The target was a Tsi6 domain-containing protein from Pseudomonas.

Target sequence: MSLLEPLDHALALVRERRQRLPGFAPYGQAEAELVYLRRAVQDPALDRTPLHQGSLGALAVKEFEETDPELARALKDAHWIAAQLARGVKVQWP

Starting nanobody (VHH), numbered sequentially like the target: EVQLVESGGGLVQPGGSLRLSCAASGFTISDYPMSWVRQAPGKGLEWIGRIFSAGFTYYNPSLKSLVTISRDNSKNTLYLQMNSLRAEDTATYYCAREDFWPPEDIYWGQGTTVTVSS

The two are predicted to dock like this:
Amino acid sequence: MSLLEPLDHALALVRERRQRLPGFAPYGQAEAELVYLRRAVQDPALDRTPLHQGSLGALAVKEFEETDPELARALKDAHWIAAQLARGVKVQWP
Amino acid sequence: EVQLVESGGGLVQPGGSLRLSCAASGFTISDYPMSWVRQAPGKGLEWIGRIFSAGFTYYNPSLKSLVTISRDNSKNTLYLQMNSLRAEDTATYYCAREDFWPPEDIYWGQGTTVTVSS
């Protein structure tokens, strides 16, 4: 129904992983970016400059695709949302 | 090789319902977000909705009450349920997988044609 559902799913996964290995910096980075993205989906006035510099997709592909495929898939979903927001508030199809 | 094959189209009367299928091969459907798109004769593409890899759905607001996207991961198949069909729903319906990572690409099926007519 809403774009929050895939984001909250990704947040739950990364928070669970972070509890098991709290010093692994990519979990902290992913969590921070997901928290920002969740706010950006809900607040059209929020500064969106960070959407253009996000690393969720890179983390999915380079860090997690082989070691944590479930998290990688969730981060790819979140990356799609970030990409759409970076273009504007509407989902666009070519 | 990635392949998408739509089926289930045909002639249906106004007010009727129809379920379209999209059989995927060459990848596991639950690993990627998937979309349904349609194109009415002489018109541009209209996005219908998306199912995320985690199973959440997001729809074109103008179509939200008329369509439901689902999948059966054991059959590697995506579905579009359409209800209360009208003549303006006559179109070719496509499923698609969008890759957002380089090389970026969109994989299309061949489409299945739905005609809503008396």
């Amino acid at each position: 129904m809403s774009l929050l559902e895939p984001l909250d799913h990704a947040l739950a996964l990364v928070r669970e992983r972070r509890q098991r290995l709290p010093g692994f910096a990519p979990y902290g980075q992913a969590e921070a970016e997901l928290v920002y993205l969740r706010r950006a989906v809900q607040d059209p006035a929020l500064d969106r400059t960070p959407l253009h510099q996000g690393s969720l997709g890179a983390l999915a592909v380079k860090e997690f695709e082989e070691t944590d495929p479930e998290l990688a898939r969730a981060l790819k979903d979140a990356h799609w949302i970030a990409a759409q927001l970076a273009r504007g508030v509407k989902v666009q199809w070519p | 090789e990635v392949q998408l094959v739509e089926s289930g189209g045909g002639l249906v009367q106004p007010g009727g319902s129809l379920r379209l299928s999209c059989a995927a091969s060459g990848f596991t459907i639950s690993d990627y977000p998937m979309s349904w798109v349609r194109q009415a004769p002489g018109k541009g593409l209209e996005w219908i909705g998306r199912i995320f890899s985690a199973g959440f759905t997001y729809y074109n607001p103008s179509l939200k009450s008329l369509v439901t996207i689902s999948r059966d991961n054991s059959k590697n198949t995506l579905y579009l349920q359409m209800n209360s069909l009208r003549a303006e729903d006559t179109a070719t319906y496509y499923c698609a997988r969008e890759d957002f990572w380089p090389p970026e690409d969109i994989y299309w099926g061949q489409g299945t044609t739905v005609t809503v007519s008396s």

All structures and effects described here were predicted by computer, with nothing measured in the lab.

## Design 1: Y58F

In the binder's CDR2, Tyr58 rested against target Leu3 and Val91, and Y58F removed its hydroxyl. The edit was predicted to be neutral, so the starting nanobody remained the reference, the best design so far. Phe58 met the same residues, suggesting that the ring was sufficient in this setting.

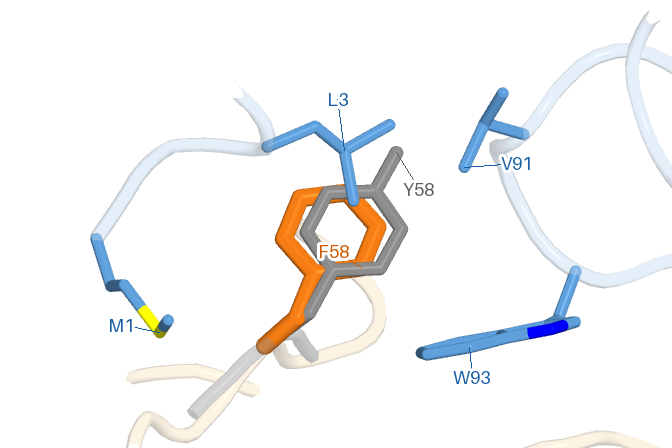
Y58F near target Met1, Leu3, Val91 and Trp93, with the old side chain in gray, the new one in orange and target residues in blue. Dashes in these pictures mark polar contacts in a single prediction; the description keeps to bonds found in a majority of the models.

## Design 2: W101L

W101L put leucine in place of a CDR3 tryptophan that lay against target Gly57 and Val61. It was predicted to be harmless but brought no gain and was not kept. Leu101 only grazed target Val61 and His79, while binder Pro33 and Trp47 picked up contacts. Either the large ring contributed little or those gains offset its loss.

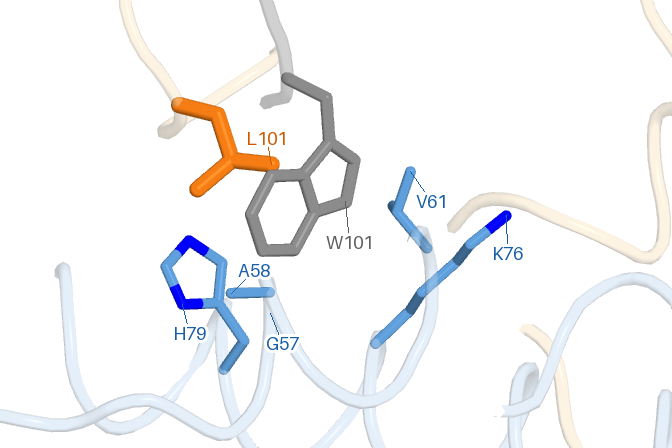
W101L beside target Gly57, Val61 and His79.

## Design 3: F52L

Phe52 of CDR2 touched target Leu3, Pro6, Asp77, Trp80 and Ile81. With F52L, the design outperformed the reference in silico and replaced it. Leu52 kept only Pro6, Asp77 and Trp80, but binder Tyr58 now reached target Met1 and Pro6 and hydrogen-bonded to the backbone of Ser2. A smaller hydrophobic side chain may have let the loop settle against the target's N-terminus.

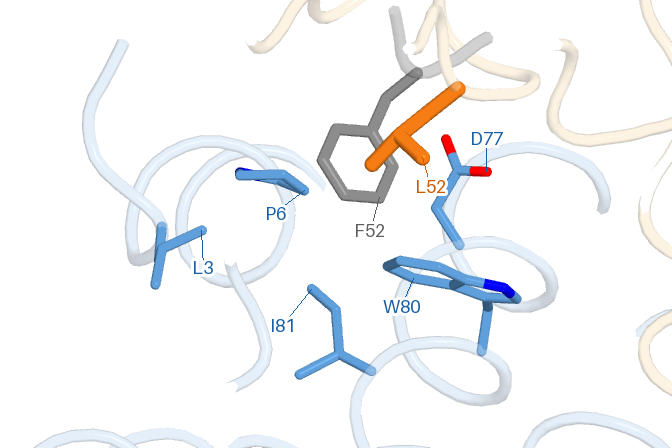
F52L among target Leu3, Pro6, Asp77, Trp80 and Ile81.

## Design 4: F100E

F100E introduced an acid into CDR3, where Phe100 leaned on target Trp80 and formed a backbone hydrogen bond with His79. The edit was predicted to weaken binding and was dropped. Glu100 preserved both interactions, touched target Ala83 and formed a salt bridge with Arg87. The cost of stripping water from a carboxylate may have exceeded what the ion pair returned.

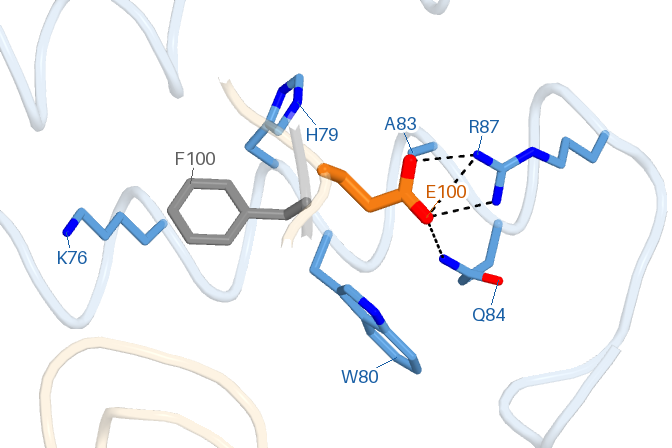
F100E with target His79, Trp80, Ala83 and Arg87.

## Design 5: S53I

Ser53 in CDR2 touched target Arg73 and hydrogen-bonded to Asp77 through both backbone and side chain. S53I was predicted to be beneficial and entered the reference. Ile53 gave up the side-chain bond, kept the backbone one, and lay along target Arg73, Lys76 and Asp77. Binder Phe100 and Pro103 also gained contact with target Val61 and Ala83, respectively. Arginine and lysine have long hydrocarbon stems, which probably offered isoleucine a suitable surface despite their charged tips.

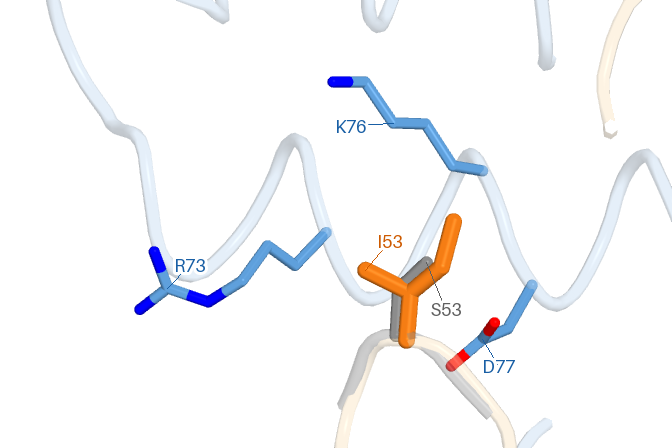
S53I next to target Arg73, Lys76 and Asp77.

## Design 6: F56H

F56H placed a smaller, polar ring in CDR2, where Phe56 covered target Met1, Glu5, Pro6 and His9. Predicted to be strongly deleterious, it was discarded. His56 retained all but Met1, while binder Tyr58 lost target Pro94 and binder Phe100 lost target Val61. This patch of the target's first helix seemed to prefer a nonpolar ring.

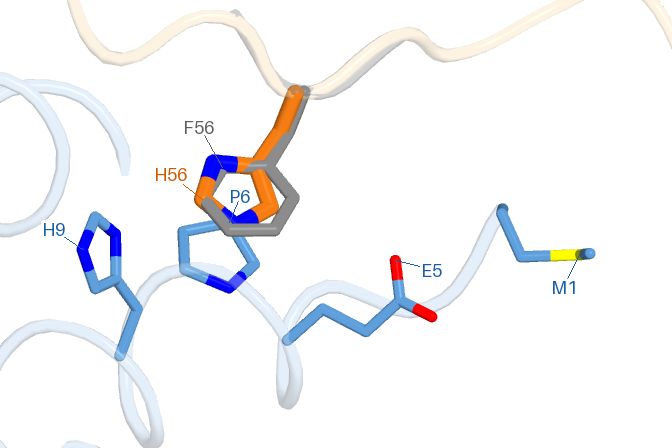
F56H facing target Met1, Glu5, Pro6 and His9.

## Design 7: F56Y/W101G

F56Y/W101G added a hydroxyl to the ring over target Met1, Glu5, Pro6 and His9, and removed the CDR3 side chain then touching target Ala58, Val61 and His79. The pair underperformed by a wide margin in silico, and the reference stood. Tyr56 lost Met1, Gly101 made a backbone hydrogen bond to target Arg87, and binder Phe100 and Pro103 shed contacts. Glycine may have loosened CDR3, but this design alone could not apportion the damage.

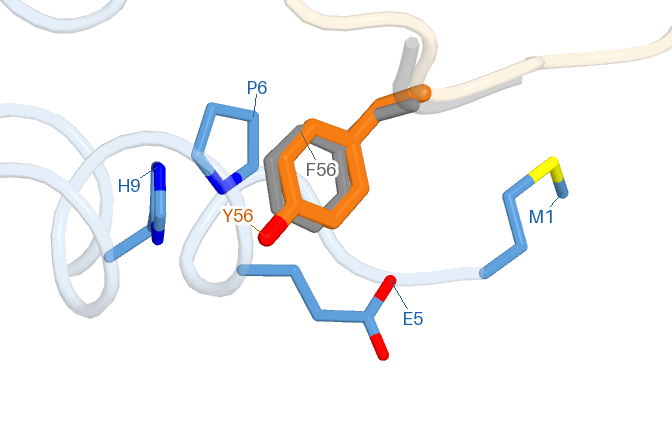
The F56Y edit of the pair, with target Met1, Glu5, Pro6 and His9.

## Design 8: Y58F

Y58F returned in a changed setting: binder Tyr58 now touched target Met1, Ser2, Leu3, Pro6 and Pro94 and hydrogen-bonded to the Ser2 backbone. The edit was predicted to strengthen binding and was carried forward. Phe58 kept the same neighbors without the hydrogen bond. In this more enclosed site, the hydroxyl perhaps cost more to bury than its bond repaid. Comparison with design 1 showed that an edit's effect can depend on the surrounding sequence.

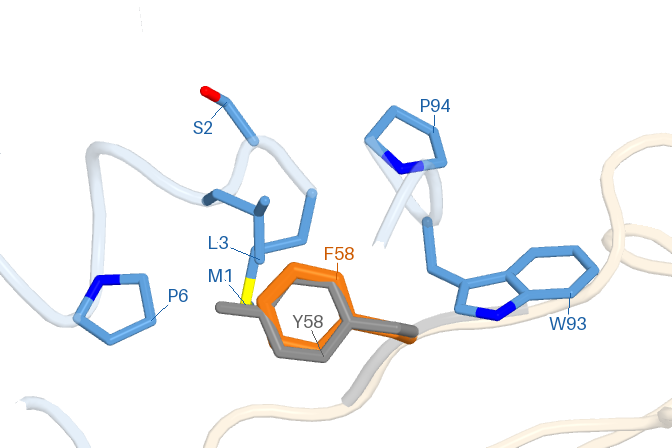
Y58F amid target Met1, Ser2, Leu3, Pro6 and Pro94.

## Design 9: F58D

Binder Phe58 spanned target Met1, Ser2, Leu3, Pro6 and Pro94, and F58D exchanged it for a short acid. The change was predicted to be harmful and was set aside. Asp58 merely brushed Met1 and Leu3, and a new salt bridge from binder Asp99 to target Arg87 did not compensate. Both lost reach and a charge beside nonpolar residues were plausible causes.

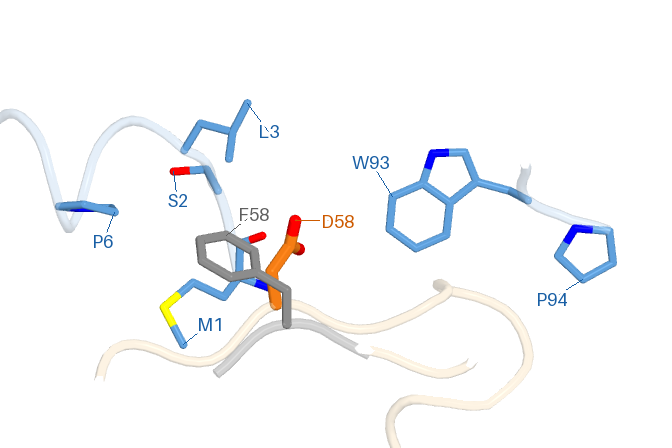
F58D near target Met1, Leu3, Pro6 and Pro94.

## Design 10: F58V

F58V replaced the same ring, lying between the target's two termini, with a small hydrophobic side chain. This design underperformed in silico, so Phe58 stayed. Val58 reached only target Leu3, and the contacts elsewhere changed as they had with aspartate. Hydrophobicity alone was apparently insufficient without the ring's size.

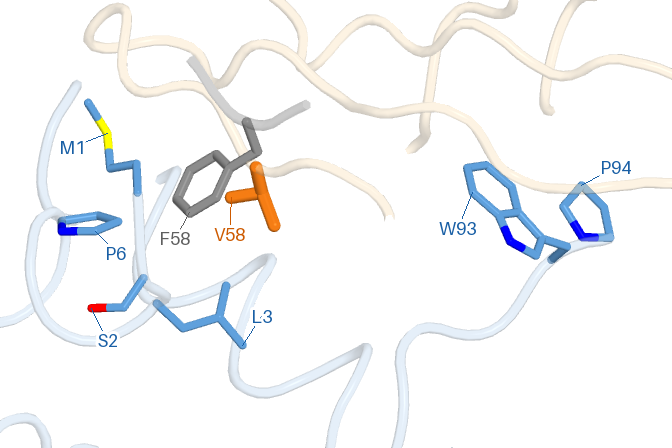
F58V near target Met1, Leu3, Pro6 and Pro94.

## Design 11: F56L

F56L substituted an aliphatic side chain for the CDR2 ring on target Met1, Glu5, Pro6 and His9. It was predicted to weaken binding greatly and was rejected. Leu56 held only Pro6, and binder Phe58 lost target Leu3. The exchange that had helped at binder position 52 probably removed a broad, flat face needed here.

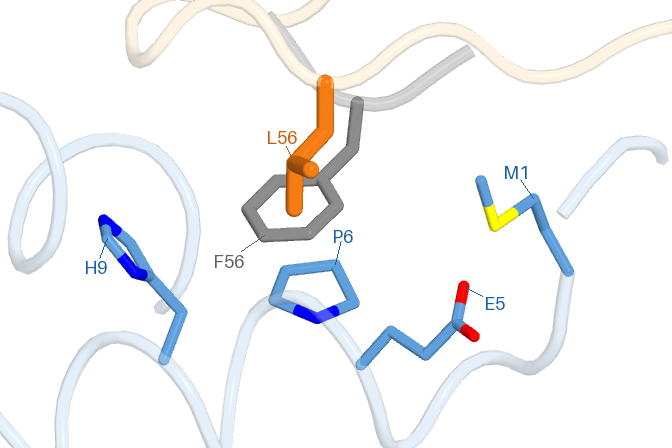
F56L opposite target Met1, Glu5, Pro6 and His9.

## Design 12: F56Y

F56Y was now made alone, on the ring contacting target Met1, Glu5, Pro6 and His9. The predicted effect was strongly deleterious, leaving the reference unchanged. Tyr56 kept all those partners, although binder Ile53 no longer nestled against target Asp77, nor binder Pro103 against target Ala83. These modest changes did not explain so large a loss. The site may accommodate a polar hydroxyl poorly.

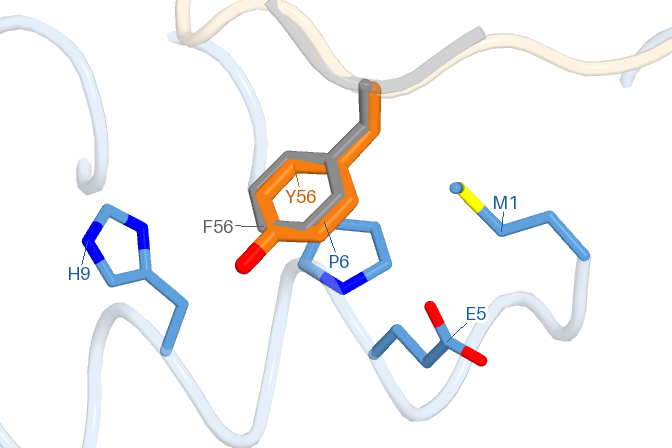
F56Y with target Met1, Glu5, Pro6 and His9.

## Design 13: I53A/F56Y

I53A/F56Y shortened the CDR2 side chain along target Arg73, Lys76 and Asp77 and again altered the ring over Met1, Glu5, Pro6 and His9. The design fell far below the reference in silico and was not retained. The binder shifted on the target. Ala53 kept Arg73 and the backbone bond to Asp77, and Tyr56 kept the ring's partners. Since F56Y alone had been very harmful, alanine's share remained unclear.

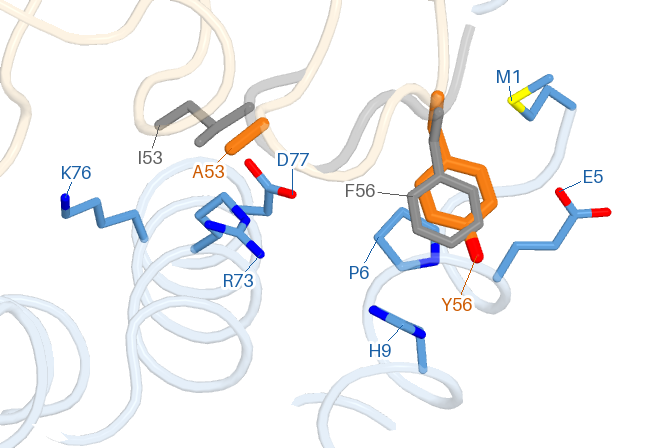
I53A/F56Y with target Glu5, Pro6, His9, Arg73, Lys76 and Asp77.

## Design 14: A54R

Ala54 of CDR2 engaged target Asp77 through a backbone hydrogen bond, and A54R gave it a long, positive side chain. This was predicted to be highly harmful, and alanine stayed. Arg54 kept that bond, hydrogen-bonded to target His9, formed a salt bridge with Glu70 and touched Arg73 and Ala74. Its charge also came close to that of target Arg73, so repulsion or crowding may have outweighed the added interactions.

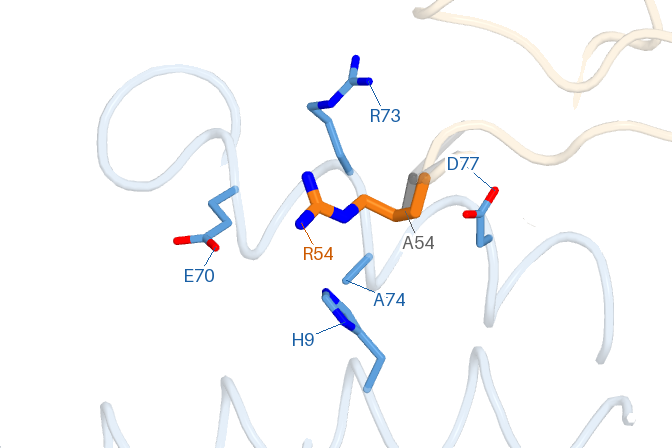
A54R among target His9, Glu70, Arg73, Ala74 and Asp77.

## Design 15: P33T/F100H

P33T/F100H changed CDR1 Pro33, which touched target Trp80, and CDR3 Phe100, which met target Val61 and Lys76 and made a backbone hydrogen bond with His79. Together they were predicted to weaken binding sharply, and neither was kept. Thr33 had no stable partner, while His100 contacted only Trp80. Both edits made nonpolar contact residues more polar, a possible cause, but their effects were not separated.

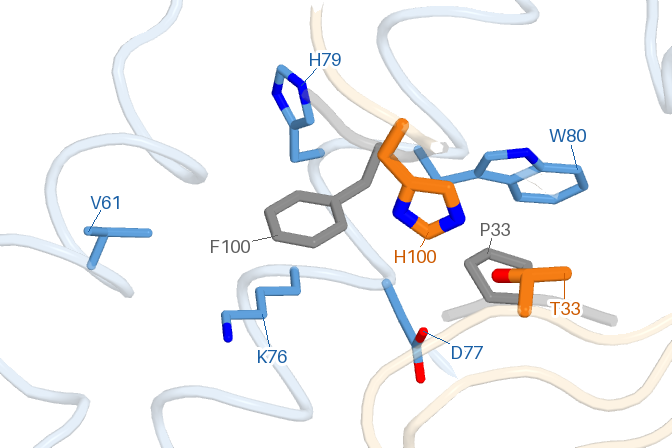
P33T/F100H with target Val61, Lys76, His79 and Trp80.

## Design 16: P33I

P33I put a larger hydrophobic residue at the CDR1 position beside target Trp80. It was predicted to be helpful, and the design became the reference. Ile33 still touched Trp80, and binder Pro103 lost target Ala83, so the contacts offered no clear explanation. Isoleucine might have fitted the indole more closely or eased the backbone restriction imposed by proline.

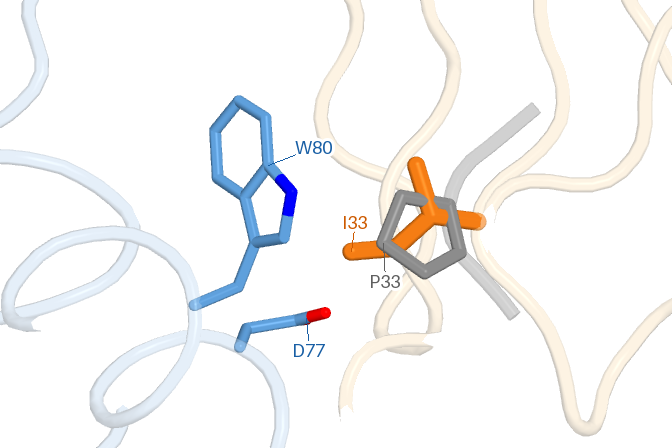
P33I beside target Asp77 and Trp80.

## Design 17: S30M

Ser30 in CDR1 made only glancing contact with target Arg73. Lengthening it through S30M was predicted to be neutral, and serine was retained. Met30 lay against Arg73, while binder Phe58 lost contact with target Trp93. The new contact may have been too slight to repay the ordering of a flexible side chain.

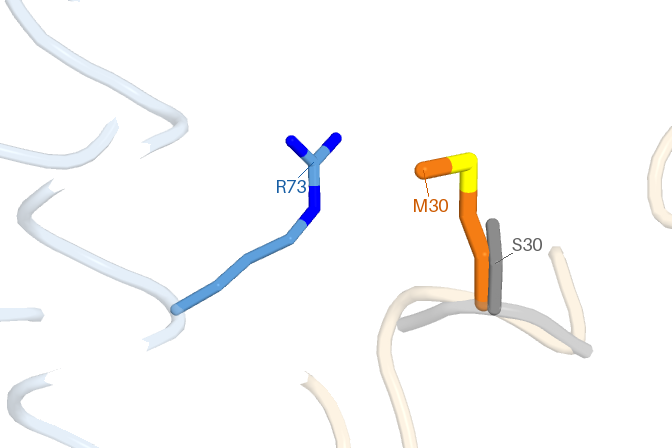
S30M next to target Arg73.

## Design 18: R50Y/P102D

R50Y/P102D altered CDR2 Arg50, which touched target Trp80 and hydrogen-bonded to the Gln92 backbone, and CDR3 Pro102, which had no persistent target contact. The pair outperformed the reference in silico, and both edits were adopted.

Tyr50 stayed against Trp80 without the Gln92 bond, and Asp102 also lacked a lasting partner. Binder Glu98 gained a hydrogen bond to Trp80, and binder Ile53 a backbone bond to target Arg73. On the other hand, binder Arg71 approached the like charge of Arg73, binder Phe58 left target Trp93 and Pro94, and binder Phe100 left Trp80. An aromatic neighbor may have suited Trp80, or replacing proline may have relaxed CDR3; neither edit could be credited alone.

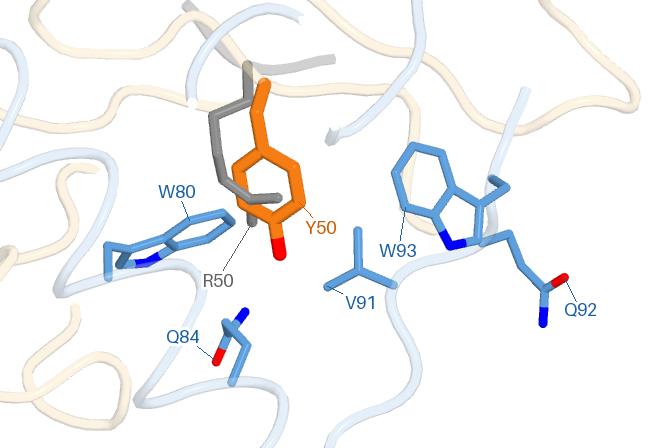
The R50Y edit of the pair, with target Trp80, Gln84, Val91, Gln92 and Trp93.

## Design 19: W101Y

W101Y reduced the size of the CDR3 aromatic residue resting on target Gly57, Ala58 and His79. The design performed about as well as the reference in silico and did not replace it. Tyr101 touched only His79. As with leucine earlier, tryptophan's additional contacts appeared dispensable.

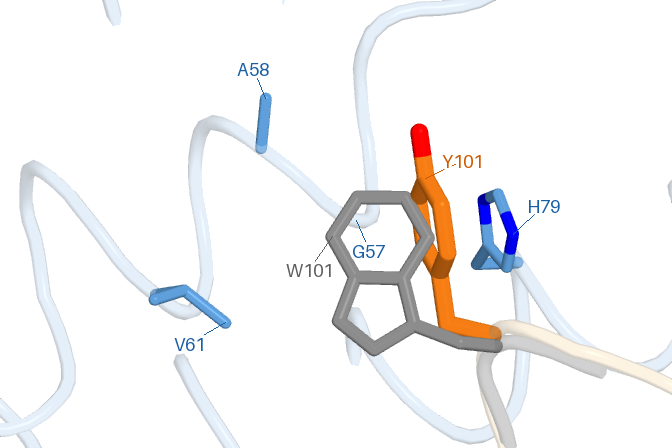
W101Y near target Gly57, Ala58, Val61 and His79.

## What the predictions favored

Design 18 ranked best overall, carrying P33I/R50Y/F52L/S53I/Y58F/P102D. It far outperformed the starting nanobody in silico, and its interface was predicted with confidence.

Final sequence: EVQLVESGGGLVQPGGSLRLSCAASGFTISDYIMSWVRQAPGKGLEWIGYILIAGFTFYNPSLKSLVTISRDNSKNTLYLQMNSLRAEDTATYYCAREDFWDPEDIYWGQGTTVTVSS

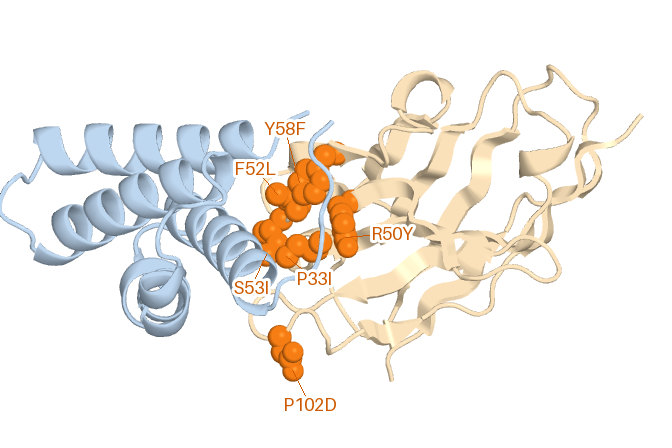
The final complex, with the target in pale blue, the binder in pale orange and side chains that differ from the start as orange spheres.

Against the target's N-terminal region, the predictions favored plain phenyl rings. Binder Phe56, over target Glu5, Pro6 and His9, was especially sensitive: histidine, tyrosine and leucine were all strongly disfavored. At binder position 58, beside target Met1 and Leu3, phenylalanine beat valine and aspartate, and surpassed tyrosine once Leu52 and Ile53 were present in the binder.

Around target Trp80, the preferred binder residues were the aliphatic Ile33 and Leu52, along with Tyr50, which was tested only together with Asp102. Binder Ile53 suited the stems of target Arg73 and Lys76, while the backbone of binder residues 53 and 54 held target Asp77. In CDR3, phenylalanine was preferred to glutamate at position 100, whereas position 101 tolerated leucine or tyrosine.

Overall, the predictions favored well-sized nonpolar side chains around those backbone hydrogen bonds. The binder changes to avoid were polar rings or leucine at 56, small residues at 58, arginine at 54 and glutamate at 100, even where a new charge formed a salt bridge.